Nanobody design against the RNA polymerase alpha subunit of Sphingobacterium

A phenylalanine in a loop, flanked by acidic residues, marks the site studied here on the alpha subunit of DNA-directed RNA polymerase from Sphingobacterium. The binder is a nanobody of 116 residues. Nothing is measured in a laboratory: both the structures and the effects of replacements are computed. Residues are numbered sequentially along each chain, without an antibody numbering scheme.

Target sequence: MNPSEIISKLKELQARGEHMVSISELLDFIQRRNEELLYGVDLFNERFSLDPQLVTLLNDHGINTVGDLCSKSITDLLRIKSFGKRRGYQIYDFLRQFNLKLAP

Starting design: QVQLVESGGGLVRTGGSLRLSCAASGSISSDSNFKWYRQAPGLQREWIATINSRGETLYASSVEGRFTGSRENEETVYLYLNNLEPEDTAVYYCEVSFLYSAPRYWGQGTQVTVSS

Predicted complex (target, then binder):
């Protein structure tokens, strides 16, 4: 999350005469920006701590980026051979770090 | 803006080898992450290799042990294709992405044809 982007949004609202900002509106802005920043990011990069064997399995099934991963439900992932509950927990823990979720 | 040019494709016999090159130009940063894909006629585009910003590699199960990716620098990567089989016939594409980059950039591809 980039604090300067939040500050810029607040300054924009202030310039339009907004005296009150809905917590929901601000959270939606932050979430959309977080998704825009992360969805294109490759799952195999130096800043993620995902198991390389898990990343290879996902890549073999067309899941290459954070966005690809978030487009899948847990049911979709569990259909992948060798993808069981333990790997499901690893994915939940990973996405939670970035305030992201699998598809319903 | 980033432009990618793949090269090094051609016609080879079964068991032959090729080296593919991918050169990126434009706004390239040190966090570049390169991927190789291929697409045979009538099939979906298939991921085959990734070379991350540290030069670490992953390979699809279908090519592991036969293909080797390497990074020359932030702008250039190679894919060494060994022990080629007719099933490896495809257009090979390079893709580059960056940390916090939404767009993915591809070139026009380079044709690899493996004859029996």
């Amino acid at each position: 999350m980039n604090p300067s982007e939040i500050i810029s949004k607040l300054k924009e609202l202030q310039a339009r005469g907004e005296h009150m900002v809905s917590i929901s509106e601000l959270l939606d802005f932050i979430q959309r920006r977080n998704e825009e920043l992360l969805y294109g990011v490759d799952l195999f990069n130096e800043r993620f701590s995902l198991d390389p064997q898990l990343v290879t399995l996902l890549n073999d099934h067309g899941i290459n980026t954070v966005g690809d991963l978030c487009s899948k439900s847990i049911t979709d992932l569990l259909r992948i051979k060798s993808f069981g509950k333990r790997r499901g927990y690893q994915i939940y823990d990973f996405l939670r770090q970035f305030n992201l979720k699998l598809a319903p | 803006q980033v432009q990618l040019v793949e090269s090094g494709g051609g016609l080879v016999r079964t068991g032959g080898s090729l080296r593919l090159s991918c050169a990126a130009s434009g706004s390239i940063s040190s966090d570049s992450n390169f991927k190789w894909y291929r697409q045979a006629p009538g099939l979906q585009r298939e991921w085959i290799a990734t070379i991350n910003s540290r030069g670490e590699t992953l390979y699809a199960s279908s090519v592991e042990g036969r293909f080797t990716g390497s990074r020359e620098n932030e702008e250039t990567v190679y894919l060494y294709l060994n022990n080629l089989e007719p099933e490896d016939t495809a257009v090979y594409y390079c893709e580059v992405s960056f940390l916090y980059s939404a767009p993915r950039y591809w070139g026009q591809g380079t044709q690899v044809t493996v004859s029996s």

In the starting model, binder residues T50, N52, E56 and L58 of CDR2 gather around target F44. In CDR1, binder K35 forms a salt bridge with target D42, while CDR3 reaches target L37, V41 and R47. Each trial modifies the working design, the best so far, and is compared with it.

Trial 1. The replacements are T to V at position 57 and L to W at 58 in CDR2, with Y to T at 100 and A to N at 102 in CDR3. Predicted affinity is lower, and the starting design stays. Binder L58 originally lies against target F44 and V55, and Y100 against target L37, while the other two positions only graze the target. The variant has no reliable pose. Enlarging one hydrophobic contact residue while shrinking another may spoil the fit, but no single cause is isolated.

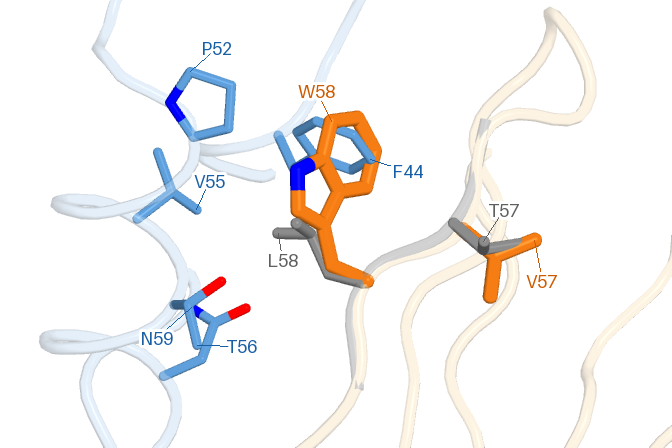
L to W at 58 and T to V at 57, overlaid on the earlier pose near target F44, P52 and V55, with old side chains gray, new ones orange and target residues blue. Dashes in these pictures mark polar contacts in a single prediction; the discussion ignores those that don't recur across predictions.

Trial 2. A to Q at position 102, in CDR3, leaves predicted affinity about the same. The alanine only brushes target E36 and G40, and the glutamine finds no lasting partner. Elsewhere, binder K35 loses its packing against target N64. Position 102 appears peripheral, and the replacement is not kept.

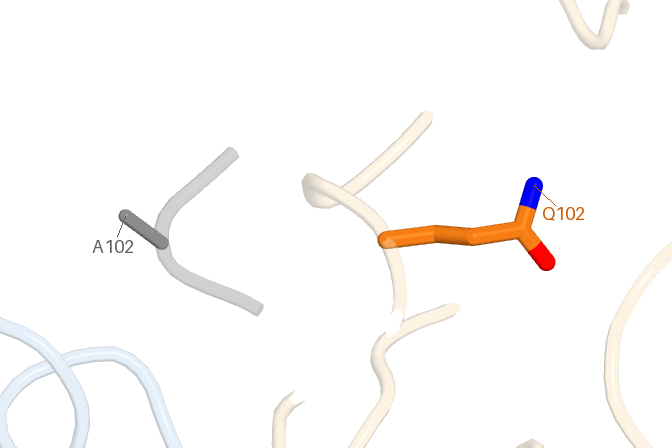
A to Q at 102, with the old binder overlaid on the new pose and no target residue close enough to be drawn.

Trial 3. E to M at position 56, in CDR2, is expected to enhance affinity. The glutamate rests against target F44, whereas the methionine holds no steady contact. The pose shifts: binder N33 loses its hydrogen bond to the target F44 backbone, and binder K35 its packing with target D42 and N64. These losses do not explain the gain, though removing a negative charge near an acidic loop may help. M56 enters the working design.

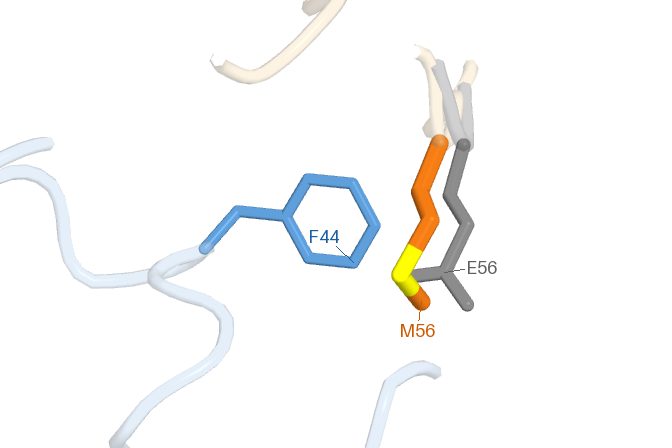
E to M at 56, shown with target F44.

Trial 4. This trial combines N to Y at position 33 in CDR1 with L to E at 99 and Y to I at 100 in CDR3. The variant is predicted to bind much more weakly and is discarded. None of the three positions has a stable contact in the working design, and the variant cannot be placed with confidence, so contacts offer little explanation. One possibility is that glutamate suits poorly a position that faced hydrophobic target V41 in the starting model.

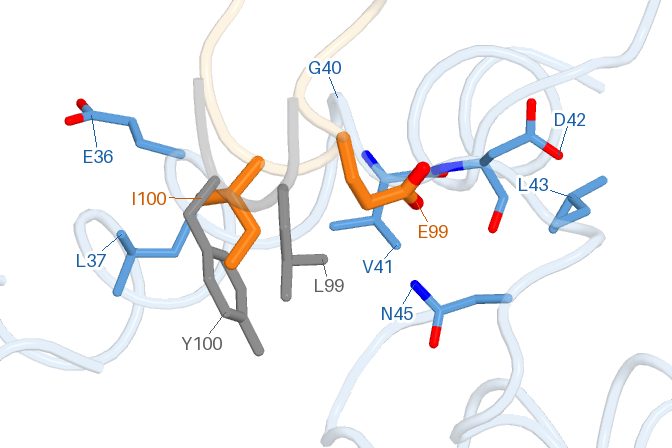
Y to I at 100 and L to E at 99, overlaid on the earlier pose near target L37, V41 and D42.

Trial 5. The replacements are N to T at position 33 in CDR1, R to K at 54 in CDR2, and L to W at 99 and S to G at 101 in CDR3. Predicted affinity is much higher, and all four are carried forward. The pose shifts, and each position, previously without a steady partner, acquires one. Binder T33 meets target D42, K54 meets target E46, and W99 lies against target V41, N45, R47 and F48. Binder G101 makes a backbone-to-backbone hydrogen bond with target L37. Elsewhere, binder D31 gains a salt bridge to target R47, and K35 packs against target D42 again and hydrogen-bonds to target N59. The broad tryptophan ring plausibly covers more surface than leucine, and glycine may let the backbone approach closely, but the gain belongs to the set.

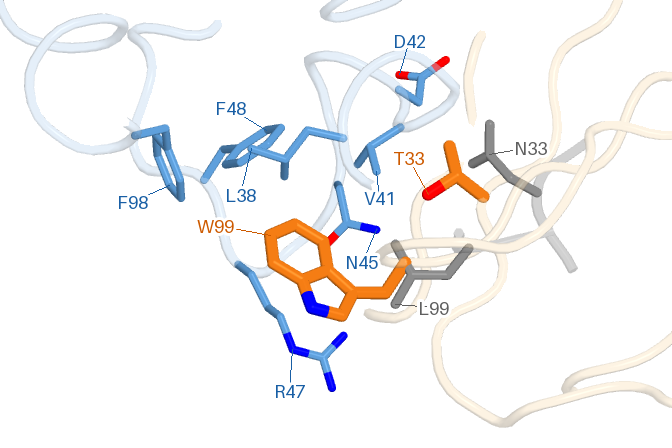
L to W at 99 and N to T at 33, with target V41, D42, N45, R47 and F48.

Trial 6. L to Y at position 58, in CDR2, is strongly disfavored by the calculation and is dropped. The leucine sits against a nonpolar patch formed by target F44, P52 and V55; with tyrosine, no dependable pose emerges. This replacement is tested alone, and it suggests that the patch suits a compact aliphatic side chain better than a long ring with a polar tip.

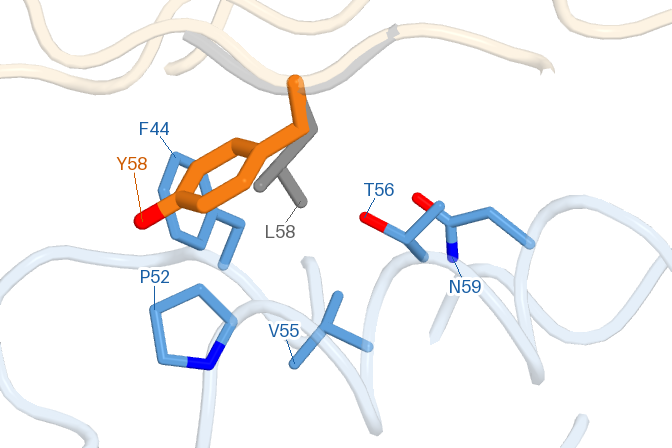
L to Y at 58, overlaid on the earlier pose beside target F44, P52 and V55.

Trial 7. D to W at position 31 in CDR1, N to D at 52 in CDR2 and R to K at 104 in CDR3 are made together. The result is expected to be a far weaker binder, and the working design stands. Beforehand, binder D31 pairs with target R47, N52 touches target F44 and hydrogen-bonds to its backbone, and R104 rests on target G40 and T65. The variant's placement is uncertain. Tryptophan cannot form the salt bridge, and aspartate lacks the amide hydrogen-bond donor of asparagine, so either could contribute.

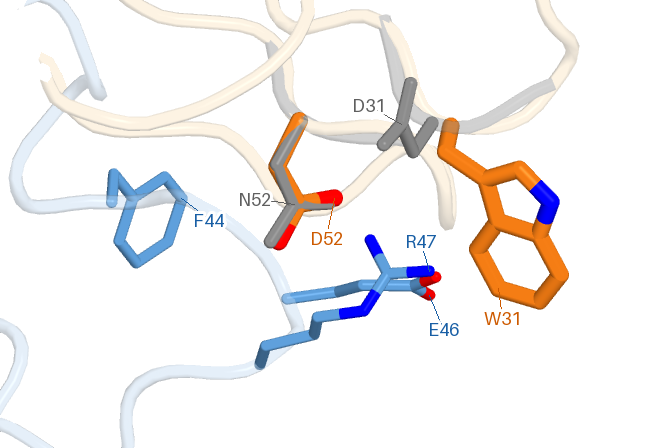
D to W at 31 and N to D at 52, overlaid on the earlier pose near target F44, E46 and R47.

Trial 8. The replacements are M to R at position 56 and Y to V at 59 in CDR2, and Y to M at 100 in CDR3. The variant is predicted to bind more tightly and becomes the working design. Arginine keeps the contact that methionine by now makes with target F44, and position 59 still only skims target T56. Binder M100 retains the tyrosine's packing against target L37 and L38 but loses its hydrogen bond to the target M1 backbone. Framework residue S61 of the binder gains a hydrogen bond to target D60. Flexible methionine may fit the leucines well, and arginine may complement the acidic loop, though neither is tested alone.

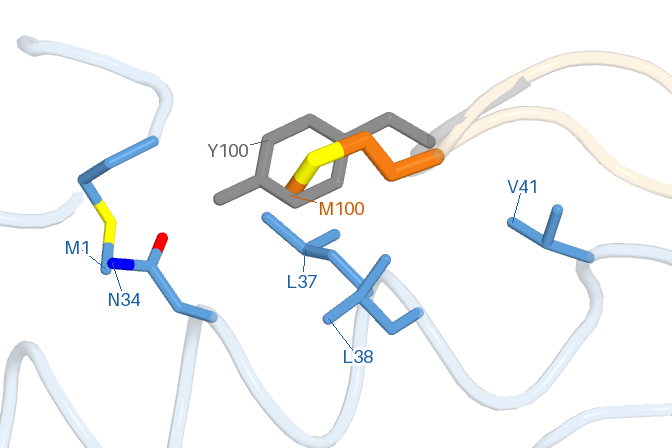
Y to M at 100, with target M1, L37 and L38.

Trial 9. K to Y at position 35, in CDR1, is expected to reduce affinity sharply and is not retained. The lysine packs against target D42 and N64, forms a salt bridge with D42, and hydrogen-bonds to target N59 and N64. With tyrosine, the complex has no convincing pose. A neutral, bulky ring probably cannot replace a slender side chain whose charged tip serves all these polar partners.

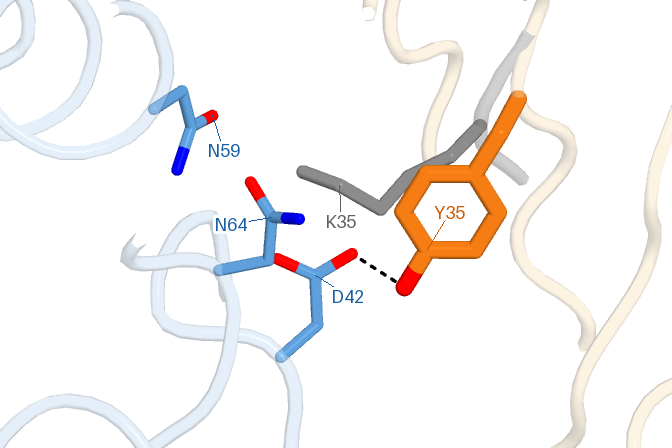
K to Y at 35, with target D42, N59 and N64.

Trial 10. This trial makes K to R at position 35 in CDR1, L to W at 58 in CDR2, and W to D at 99 and M to I at 100 in CDR3. Predicted affinity is far lower, and none is kept. In the working design these positions engage, respectively, target D42 and its polar neighbors, the F44 patch, the surface from L38 to F48, and the L37 and L38 pair. No reliable pose remains. Aspartate gives up most of the tryptophan's nonpolar area, but with so many contacts disturbed the loss cannot be assigned.

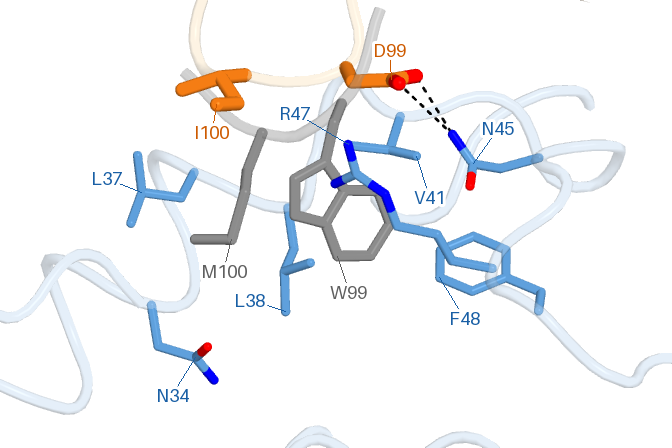
W to D at 99 and M to I at 100, with target L37, L38, V41, R47 and F48.

Trial 11. Within CDR2, the replacements are N to I at position 52, R to F at 56 and L to M at 58. The calculation strongly disfavors the combination, which is set aside. All three original side chains touch target F44, and the variant cannot be docked with confidence. Isoleucine cannot reproduce the hydrogen bond from binder N52 to the F44 backbone, so added hydrophobicity may come at the cost of a contact that orients the loop.

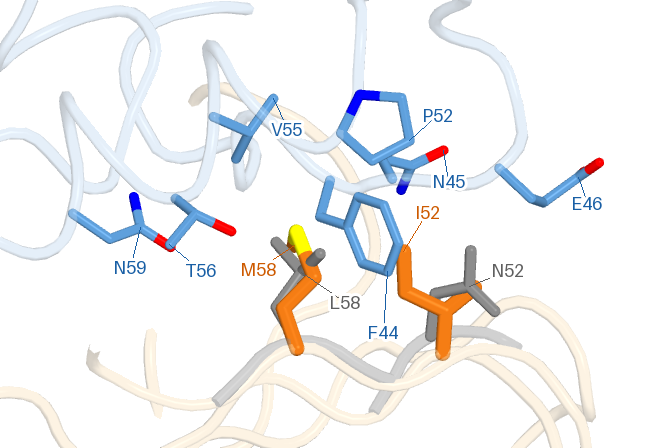
L to M at 58 and N to I at 52, overlaid on the earlier pose around target F44, P52 and V55.

Trial 12. The replacements are D to N at position 31 in CDR1, S to R at 53 in CDR2, and M to Y at 100 and G to P at 101 in CDR3. A much weaker binder is predicted, so the working design is unchanged. Binder D31 hydrogen-bonds to target N45 and pairs with R47, despite lying near the like charge of E46, which binder S53 grazes. The variant has no trustworthy pose. Asparagine forfeits the salt bridge, and proline, rigid and without a backbone NH, may disrupt the hydrogen bond from binder G101 to target L37. Tyrosine at 100 is a less likely cause, since it packed against target L37 and L38 in an earlier working design.

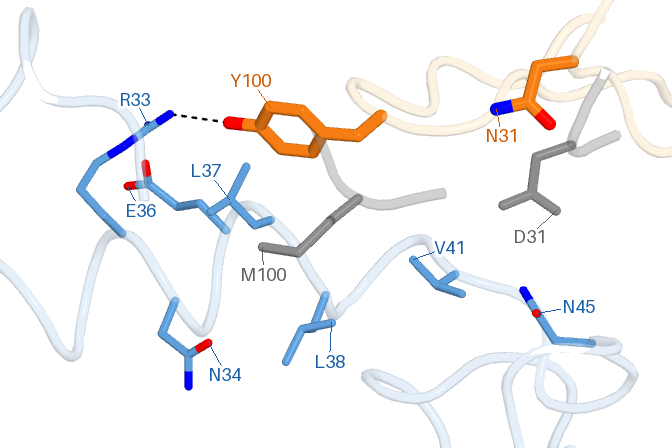
M to Y at 100 and D to N at 31, with target L37, L38 and N45.

Trial 13. T to V at position 33 in CDR1, S to G at 53 and R to L at 56 in CDR2, and R to K at 104 in CDR3 are combined. Predicted affinity is essentially unchanged, and they are not adopted. Binder V33 keeps the contact with target D42 and adds N45, position 53 stays marginal, and L56 still meets target F44. Binder K104 only brushes target G40 and T65, where arginine packed. Elsewhere, binder T50 gains a hydrogen bond to target N59, while K35 loses its packing with target D42. Small gains and losses appear to cancel, and a positive charge at 56 seems dispensable.

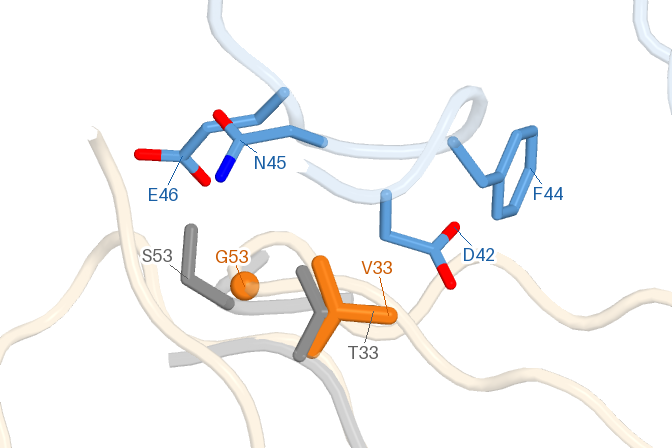
T to V at 33 and S to G at 53, with target D42, F44, N45 and E46.

Trial 14. The replacements are R to W at position 56 in CDR2 and, in CDR3, S to N at 97, F to Y at 98 and W to Y at 99. The variant is predicted to bind more weakly and is not kept. Binder W56 still touches target F44, position 98 remains at the margin, and Y99 reaches the same target residues as tryptophan. Binder N97 adds packing with target V41 and D42 and hydrogen bonds to the G40 and D42 backbone, which serine only approached. Contacts from binder Y37 to target N64 and from binder R104 to target T65 disappear, as does the proximity of binder E95 to the like-charged target D42. The contacts do not clearly explain the decline, although the smaller ring at 99 may cover its site less fully.

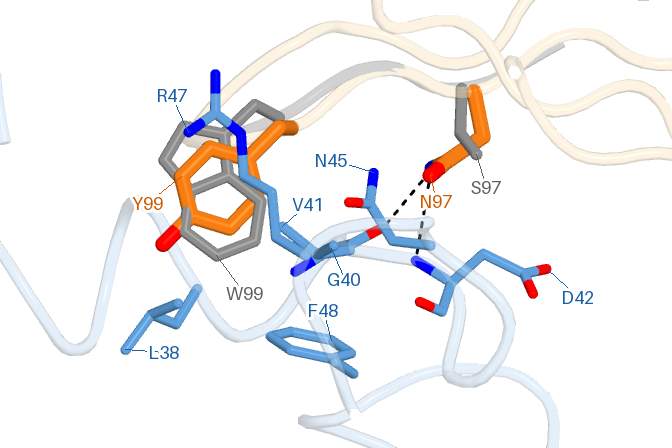
W to Y at 99 and S to N at 97, with target G40, V41, D42, R47 and F48.

Trial 15. K to Y at position 35 in CDR1 is joined by R to K at 56 in CDR2 and G to V at 101 in CDR3. The set is expected to reduce affinity greatly and is discarded. The original residues contact target D42, N59 and N64 from position 35, F44 from 56, and the L37 backbone from 101; the variant's pose is unresolved. Tyrosine at 35 gives a similarly large predicted loss alone in trial 9, so little can be inferred about the other two.

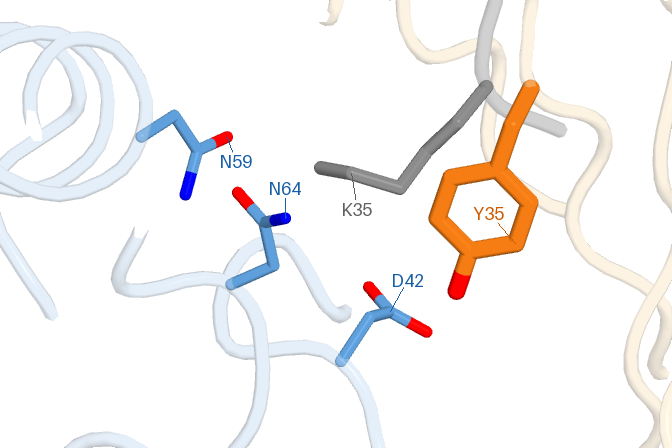
K to Y at 35, shown beside target D42, N59 and N64.

Trial 16. The replacements are K to R at position 35 in CDR1, N to V at 52 and K to R at 54 in CDR2, and F to S at 98 in CDR3. Predicted affinity is much lower, and the working design stays. Binder K54 lies against target E46 and binder F98 hardly reaches target V41 and N45, while K35 and N52 make the polar contacts described above. No confident placement is obtained. Arginine preserves the charge at 35 but may not fit the lysine's hydrogen-bond geometry, and valine removes the bond to the target F44 backbone. Their effects cannot be separated.

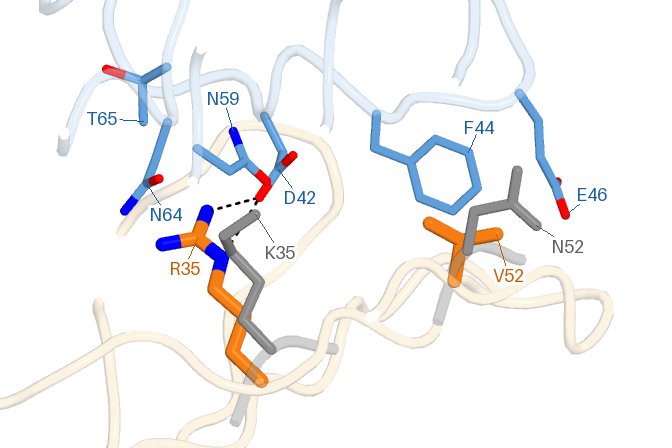
K to R at 35 and N to V at 52, with target D42, F44, N59 and N64.

The best design is that of trial 8, which incorporates trials 3 and 5. It differs from the start by T33, K54, R56, V59, W99, M100 and G101. Its modelled interface is confident, and its predicted affinity is much higher than that of the starting design.

Final design: QVQLVESGGGLVRTGGSLRLSCAASGSISSDSTFKWYRQAPGLQREWIATINSKGRTLVASSVEGRFTGSRENEETVYLYLNNLEPEDTAVYYCEVSFWMGAPRYWGQGTQVTVSS

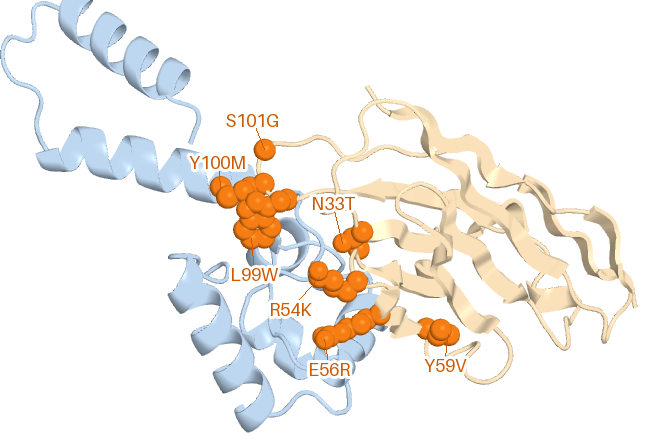
The whole final complex, with the target pale blue, the binder pale orange and side chains that differ from the start as orange spheres.

The predictions favor a binder that surrounds target F44 and satisfies the polar residues beside it. The clearest preferences, each supported by a single replacement, are lysine at 35 for target D42, N59 and N64, and leucine at 58 for target F44, P52 and V55. Tyrosine is strongly disfavored at both, and every other variant altering either position is also predicted to bind more weakly.

Evidence from combined replacements favors a large aromatic side chain at 99, preferably tryptophan, against target V41, R47 and F48. It also favors methionine at 100 against target L37 and L38, and glycine at 101 for the backbone hydrogen bond. Asparagine at 52 and aspartate at 31 supply polar links to the target F44 backbone and to R47, while binder framework residues W47 and S61 extend the interface to target D60. Position 56 accepts arginine, methionine or leucine in suitable combinations, and position 102 appears to matter little. The calculations argue against acidic side chains at 56 and 99, against losing the hydrogen-bond donor at 52, and against proline or valine at 101, although only the case of glutamate at 56 is isolated.